A minibinder against a bacterial HigA-family antidote protein

The surface that the binder covered on its target, a bacterial addiction module antidote protein of the HigA family, was a largely helical patch of aromatic and aliphatic side chains, bordered by polar loops and a run of charged residues.

Target sequence: MNISAYRLAKDTHMPATRISEIIKGRRKITADTALRLSQYFGNSADFWLGIQDEYDLRKVREKLKSELQSIQKAIAS

Starting binder, 86 residues: DSVASIFARFMRRLAKLAAKNPKKFRKFFDFFLRIFRAFLSSFIEDFDDDGDDGDDGKISEEELEEDLRFYEELIEREIRRLEAKQ

In silico complex, binder last:
């Protein structure tokens, strides 16, 4: 099945541009959006937020790679 | 290409999970895949841009597998939640 961004936006009471930008990776999934999506699909908001969190961490980790390597751990293993 | 094979393996596992419960998961999985492809495209473009950072950036196989494992755990947990609602 293929769901249109317009139908999803209408049924979740969100602007269609918000949905299309999220699908294109140009807009973050906020808590507000995660709750609306979870209500619509019948799944958990944690799922949607978890996808966004991991994506954000990966992008920032790549940008900060050398700087993070220069930070010493406060507690050795 | 190791990165491509890791993604292909992950996508095959997702397809198997979706096939087990196609009626319950079809809308959810379709929308998830559209978002996930956009996020993965950003990472794939980074791997194709070969620079000196690639030498130190073995982000590549081990880190990618760890990230995909996290997504896989999220997806499996969510599928269990959806199955429990039946």
């Amino acid at each position: 099945m293929n769901i249109s961004a317009y139908r999803l936006a209408k049924d979740t009471h969100m602007p269609a541009t918000r949905i299309s930008e999220i699908i294109k990776g140009r807009r973050k999934i906020t808590a507000d959006t995660a709750l609306r999506l979870s209500q619509y699909f019948g799944n958990s908001a944690d799922f949607w937020l978890g996808i966004q969190d991991e994506y954000d961490l990966r992008k920032v980790r790549e940008k900060l790679k050398s700087e993070l390597q220069s930070i010493q751990k406060a507690i050795a293993s | 290409d190791s990165v491509a094979s890791i993604f292909a393996r992950f996508m095959r596992r997702l397809a198997k999970l979706a096939a087990k419960n196609p009626k319950k998961f079809r809308k959810f999985f379709d929308f998830f895949l559209r978002i996930f492809r956009a996020f993965l495209s950003s990472f794939i473009e980074d791997f194709d841009d070969d620079g000196d950072d690639g030498d130190d950036g073995k982000i590549s196989e081990e880190e990618l597998e760890e990230d995909l494992r996290f997504y896989e755990e999220l997806i499996e947990r969510e599928i269990r939640r959806l199955e429990a609602k039946q």

The binder lay against this patch with its second and third helices. All structures and binding effects here were computed, not measured. Each round applied one or more swaps to the incumbent, the best design so far.

Round 1 combined S42D, at a helix 2 serine resting against target Tyr55, with L64Y, at a helix 3 position with no steady contact. When introduced into the binder, the pair was predicted to impair binding. The variant could not be placed reliably, so its contacts offered no explanation.

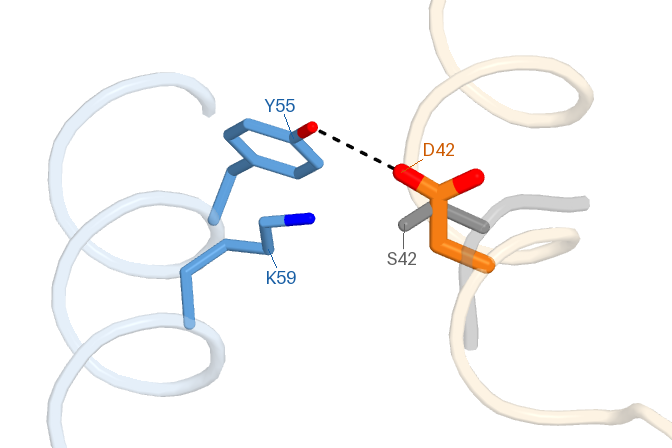
Binder swap S42D, with the old side chain in gray, the new one in orange, and target Tyr55 and Lys59 in blue. Throughout, dashed lines are the polar contacts of just the one model drawn; the description keeps to bonds found in a majority of the models.

Round 2 tried Y71H alone. This helix 3 tyrosine lay against target Ile51 and Glu54 and hydrogen-bonded to the backbone of Tyr55. Predicted binding under Y71H was impaired. No dependable pose emerged, but a smaller, more polar ring would probably cover Ile51 less well.

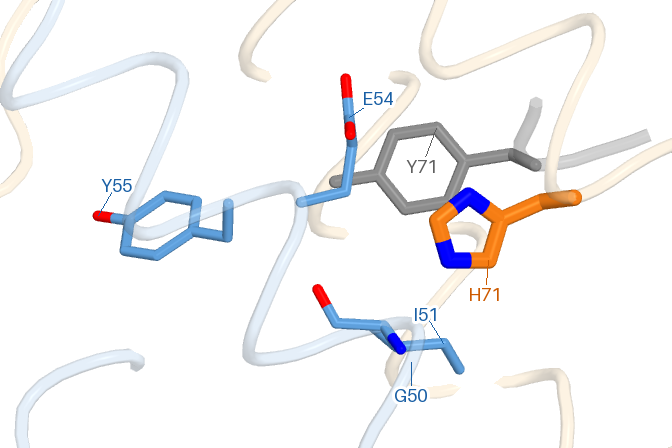
Y71H overlaid on the incumbent's pose, with target Gly50, Ile51, Glu54 and Tyr55.

Round 3 brought G57N in a loop, and L64F and I75V in helix 3. Only Ile75 had a steady partner, target Phe47. Our model estimated that the set diminished binding. The pose was uncertain; valine may have fallen short of Phe47, though the other swaps could also have been responsible.

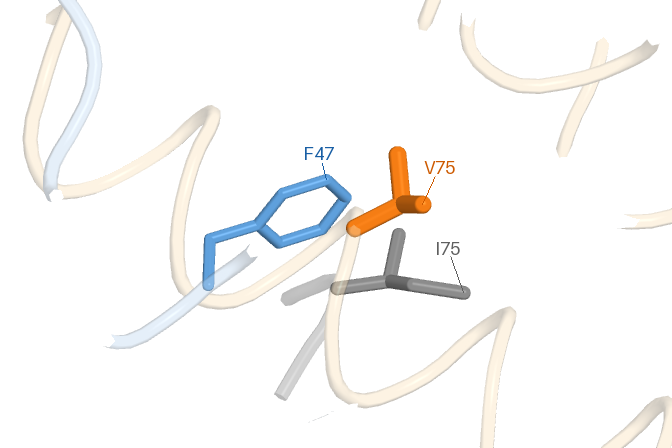
I75V beside target Phe47.

Round 4 made E63N, L64Q, L74F and E78H in helix 3. The first two sites had no steady contacts, whereas Leu74 covered target Phe47, Gly50 and Ile51, and Glu78 hydrogen-bonded to target Asn43 and Ser44. Introduced together, the swaps were predicted to weaken binding. Without a trustworthy pose, crowding at position 74 and lost hydrogen bonds at 78 remained guesses.

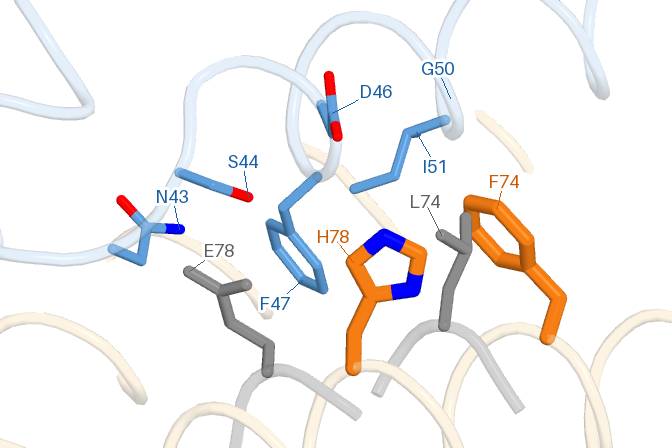
E78H and L74F near target Asn43, Ser44, Phe47, Gly50 and Ile51.

Round 5 paired Y71N, at the tyrosine over target Ile51 and Glu54, with L82Q, at a helix 3 leucine touching target Asn43. Modelled binding was poorer, and the starting design remained the incumbent. The placement was unresolved, but both swaps removed nonpolar surface that had probably been useful.

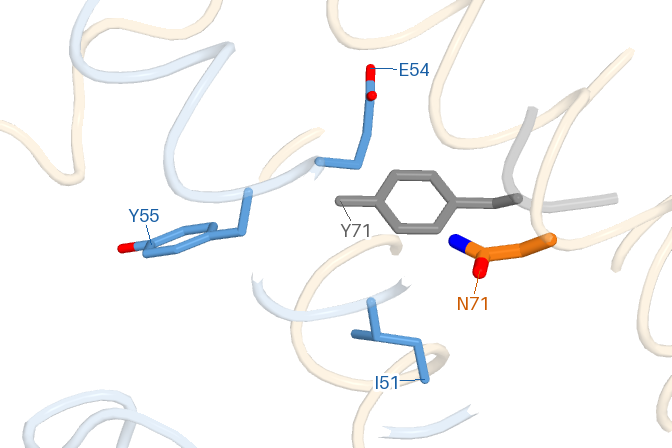
Y71N overlaid on the incumbent's pose, with target Ile51, Glu54 and Tyr55.

Round 6 tested D67L in helix 3. The aspartate formed salt bridges with target Arg58 and Arg61 but also sat close to the like charge of Glu54. Our model estimated that the swap boosted binding, and it was carried forward. Leu67 leaned on target Arg58, which now paired with binder Glu66. Elsewhere, binder Asp30 and Ile35 gained packing with target Asn2 and Ile51, respectively. Leucine plausibly relieved the repulsion while its neighbour took over a salt bridge.

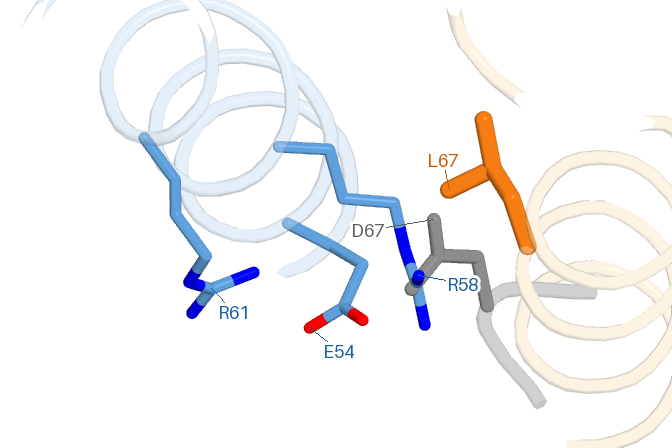
D67L among target Glu54, Arg58 and Arg61.

Round 7 introduced Y71D. The tyrosine still touched target Ile51 and Glu54, and its hydrogen bond now went to the Ile51 backbone. In this binder, the swap was predicted to impair binding severely. No reliable complex was obtained; aspartate presumably uncovered Ile51 and put a negative charge near Glu54.

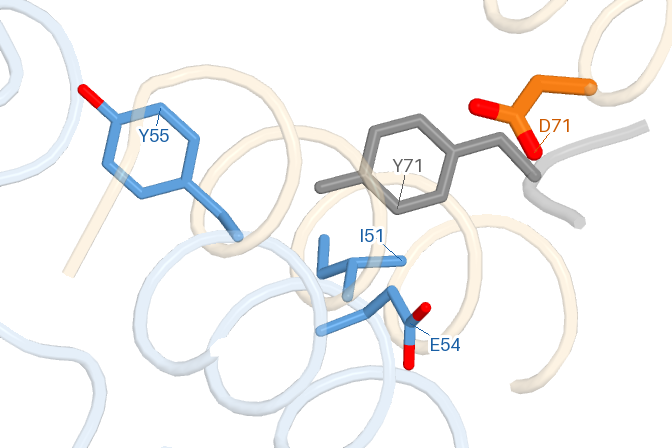
Y71D overlaid on the incumbent's pose, with target Ile51, Glu54 and Tyr55.

Round 8 combined F28L and K85Q. Phe28, in helix 2, nestled among target Phe41, Asn43, Phe47 and Trp48, while Lys85, in helix 3, hydrogen-bonded to the backbone of target Gly42. Predicted binding improved, making this variant the incumbent. Leu28 kept all those partners except Phe47, Gln85 only grazed Gly42, and binder Ile35 lost target Ile51. These thinner contacts did not explain the gain.

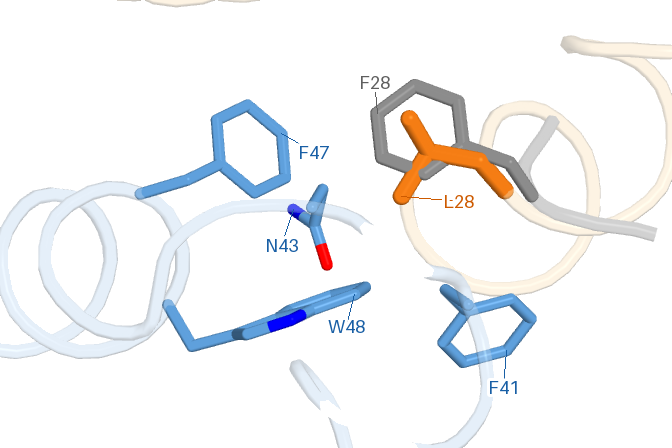
F28L among target Phe41, Asn43, Phe47 and Trp48.

Round 9 made F32W, L67I and E78K. Phe32, in helix 2, touched target Phe47 and Ile51, Leu67 met target Arg58, and Glu78 hydrogen-bonded to target Asn43 and Ser44. Our model estimated that binding fell sharply. The pose was indeterminate. Lysine cannot accept hydrogen bonds as glutamate does, making it a suspect, although a bulky tryptophan or a beta-branched isoleucine could also have fitted badly.

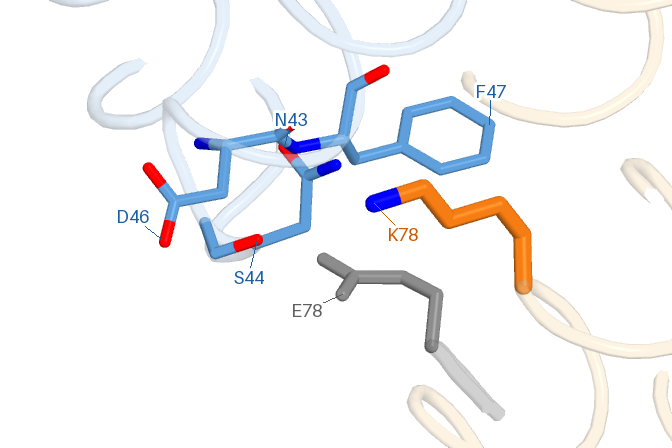
E78K overlaid on the incumbent's pose, with target Asn43, Ser44, Asp46 and Phe47.

Round 10 changed neighbours in helix 2 with R34E and I35L. Arg34 lay against target Ile23, and Ile35 against target Ile22, Ile29 and Trp48. Together the swaps were predicted to impair binding. Glu34 still reached Ile23, but Leu35 lost Ile29, and a backbone hydrogen bond between binder Ser42 and target Lys59 disappeared. Leucine's shape may have suited the site less well, but its effect could not be separated from the charge reversal.

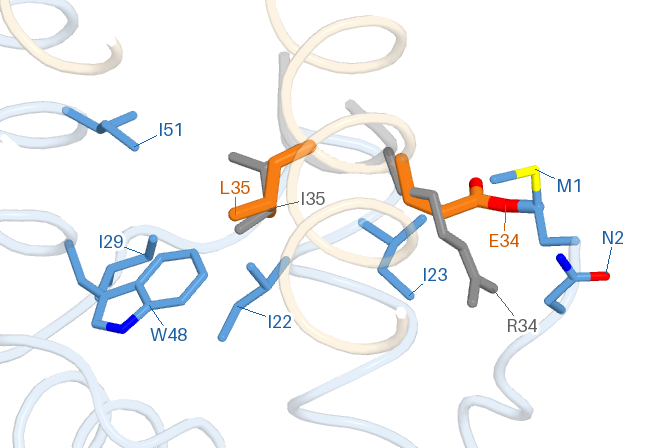
I35L and R34E near target Ile22, Ile23, Ile29 and Trp48.

Round 11 tried F43L, Y71N and I75Y. Phe43, in helix 2, contacted target Tyr55, Arg58 and Lys59; Tyr71 covered target Ile51 and Glu54; and Ile75 met target Phe47. Computed binding under these swaps was far weaker. The variant had no convincing placement, perhaps because packing was disturbed at several points along the same target helix.

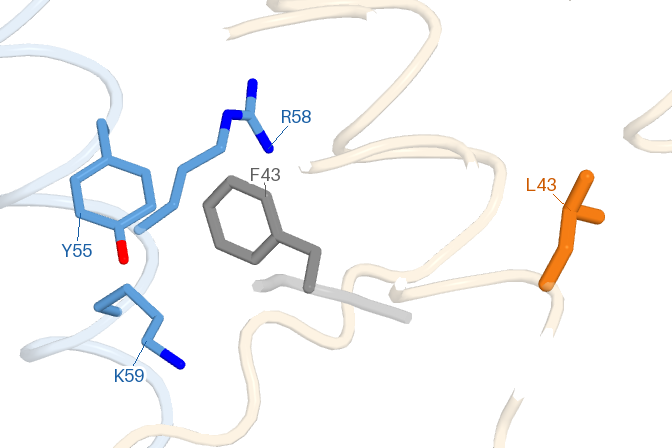
F43L overlaid on the incumbent's pose, with target Tyr55, Arg58 and Lys59.

Round 12 combined N21Q, L28F and F39R. Asn21 sat in a loop without a steady contact, Leu28 touched target Phe41, Asn43 and Trp48, and Phe39, in helix 2, lay on target Ile51, Gln52 and Tyr55. Our model estimated stronger binding, and all three swaps were kept. Gln21 stayed off the interface, and the restored Phe28 regained target Phe47. Arg39 retained Tyr55 and hydrogen-bonded to target Gln52 and the backbones of Ile22 and Arg27, although binder Ser42 lost contacts. Arginine's reach to polar groups may have helped, but this round did not isolate it.

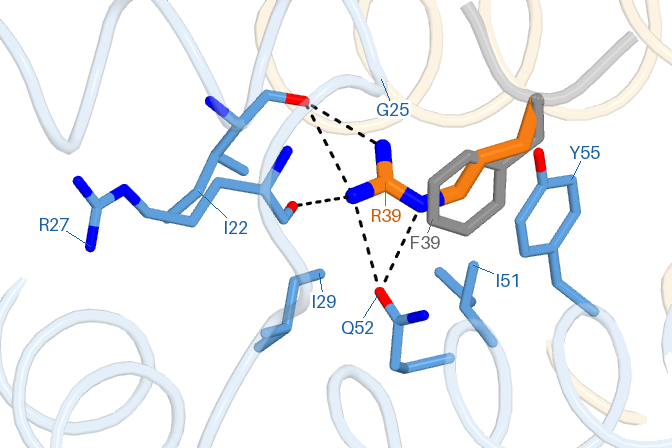
F39R among target Ile22, Arg27, Ile51, Gln52 and Tyr55.

Round 13 made F32V, D46E, K58I and Y71F. Phe32 touched target Phe47, Trp48 and Ile51. In the binder's loop, Asp46 formed a salt bridge with target Lys59, and Lys58 had no steady partner. Tyr71 lay on target Ile51 and Glu54 and hydrogen-bonded to the Ile51 and Tyr55 backbones. Once introduced, the set was predicted to improve binding, giving a new incumbent. Val32 gave up Ile51, which binder Phe36 now reached; Glu46 lost the salt bridge; and Ile58 just brushed target Glu62. Phe71 kept only Ile51, suggesting that the hydroxyl was dispensable here, though no single swap could be credited.

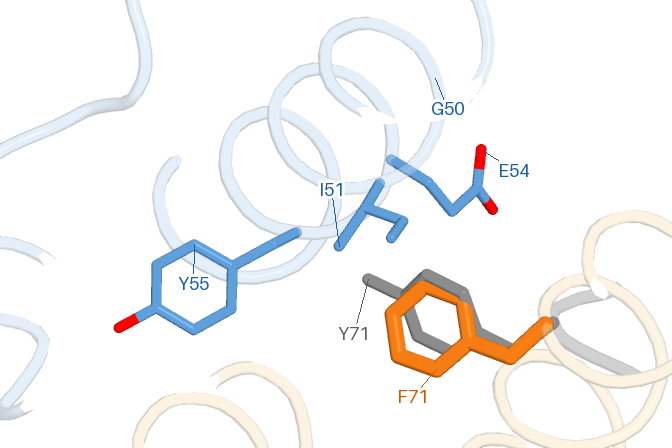
Y71F beside target Gly50, Ile51, Glu54 and Tyr55.

Round 14 paired F29M with A38S in helix 2. Phe29 had no lasting contact, and Ala38 sat against target Lys24. Binding under the pair was expected to be weaker. Ser38 touched target Ile23 instead, binder Asp30 lost contacts with target Asn2 and Ile3, and binder Ile35 lost target Ile22. Helix 2 may have settled into a less favorable position.

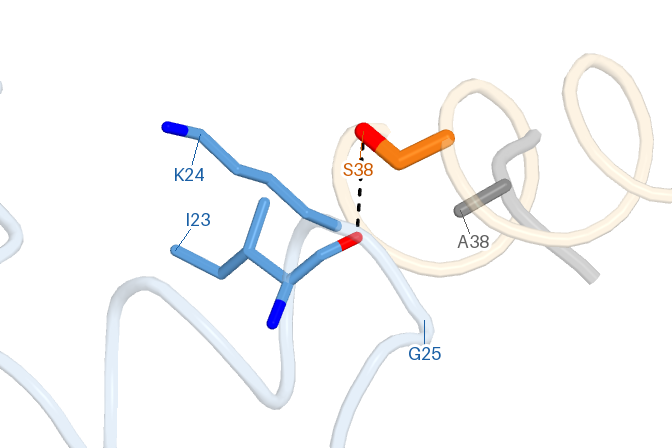
A38S beside target Ile23, Lys24 and Gly25.

Round 15 tested R39I alone, at the arginine that lay on target Tyr55 and hydrogen-bonded to Ile22, Arg27 and Gln52. Our model estimated that the swap diminished binding. Ile39 kept Tyr55 but none of those bonds, and binder Ala38 lost target Lys24. This suggested that arginine's polar tip supplied something that isoleucine's packing could not replace.

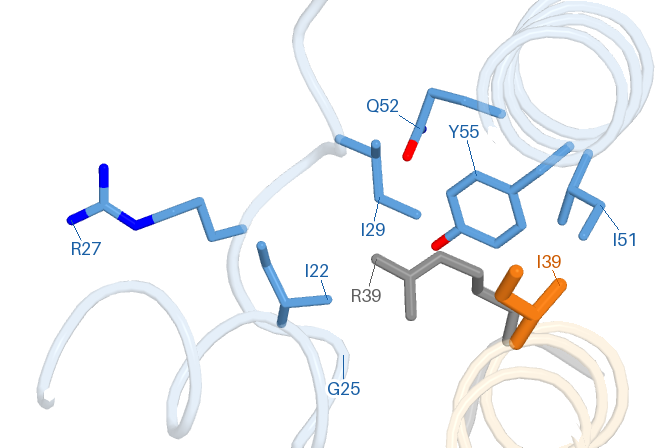
R39I among target Ile22, Arg27, Gln52 and Tyr55.

Round 16 brought F31I, I35R and L82I. Phe31, in helix 2, was surrounded by target Leu8, Ile23, Leu37, Phe41 and Trp48; Ile35 touched target Ile22, and Leu82 target Asn43. Placed in the incumbent, the swaps were predicted to impair binding greatly. No secure pose was found, but removing a well-enclosed ring and adding a charge nearby probably suited this hydrophobic region poorly.

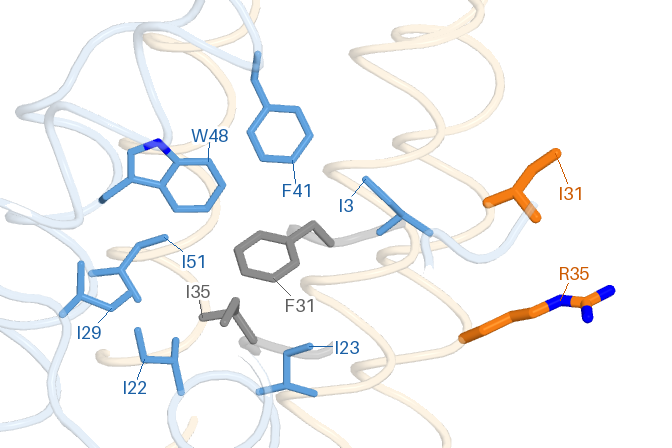
F31I and I35R overlaid on the incumbent's pose, with target Ile22, Ile23, Phe41 and Trp48.

Round 17 combined K27P, F43I, I58V and I75V. Lys27, in helix 2, touched target Ile3; Phe43 met target Tyr55, Arg58 and Lys59; Ile58 grazed target Glu62; and Ile75 lay on target Phe47. Predicted binding was impaired. Both valines kept their predecessors' partners, but Pro27 met target Phe41 instead, Ile43 held only Tyr55, and binder Ser42 lost its hydrogen bond to that tyrosine. Reduced coverage at position 43 and proline strain in the helix were both plausible causes.

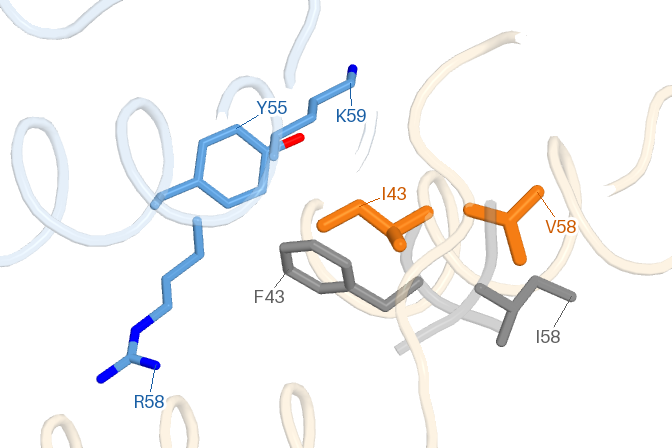
F43I and I58V with target Tyr55, Arg58 and Lys59.

The best design overall came from round 13. It carried N21Q, F32V, F39R, D46E, K58I, D67L, Y71F and K85Q, had a confidently modelled interface, and was predicted to bind far better than the start.

Final sequence: DSVASIFARFMRRLAKLAAKQPKKFRKFFDFVLRIFRARLSSFIEEFDDDGDDGDDGIISEEELEELLRFFEELIEREIRRLEAQQ

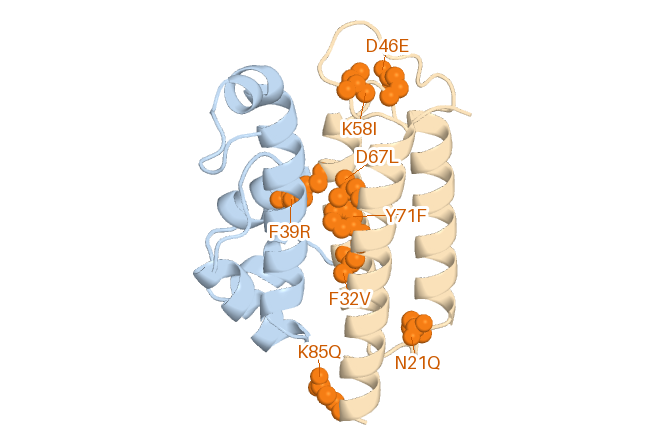
The whole final complex, with the target pale blue, the binder pale orange, and side chains that differ from the start as orange spheres.

Taken together, the predictions favored a hydrophobic centre. Binder Phe31 sat among the target's Leu8, Ile23, Leu37, Phe41 and Trp48, supported by nonpolar side chains at binder positions 28, 32, 35, 36, 74 and 75. Improved designs carried either phenylalanine or leucine at 28, and valine sufficed at 32. Binder position 71 called for a largely nonpolar aromatic ring, tyrosine or phenylalanine, over target Ile51. Leucine was preferred to aspartate at 67, beside target Glu54 and Arg58, and binder Phe43 spanned target Tyr55, Arg58 and Lys59.

At the rim, the favored designs offered specific polar partners: Arg39 for target Gln52 and the Ile22 and Arg27 backbones, and Glu78 for target Asn43 and Ser44. The predictions argued most directly against histidine or aspartate at binder position 71 and isoleucine at 39. More tentatively, because those swaps came in groups, they discouraged shrinking Phe31 or Phe43, replacing Ile75 or Glu78, putting a charge at 35, and placing proline in helix 2.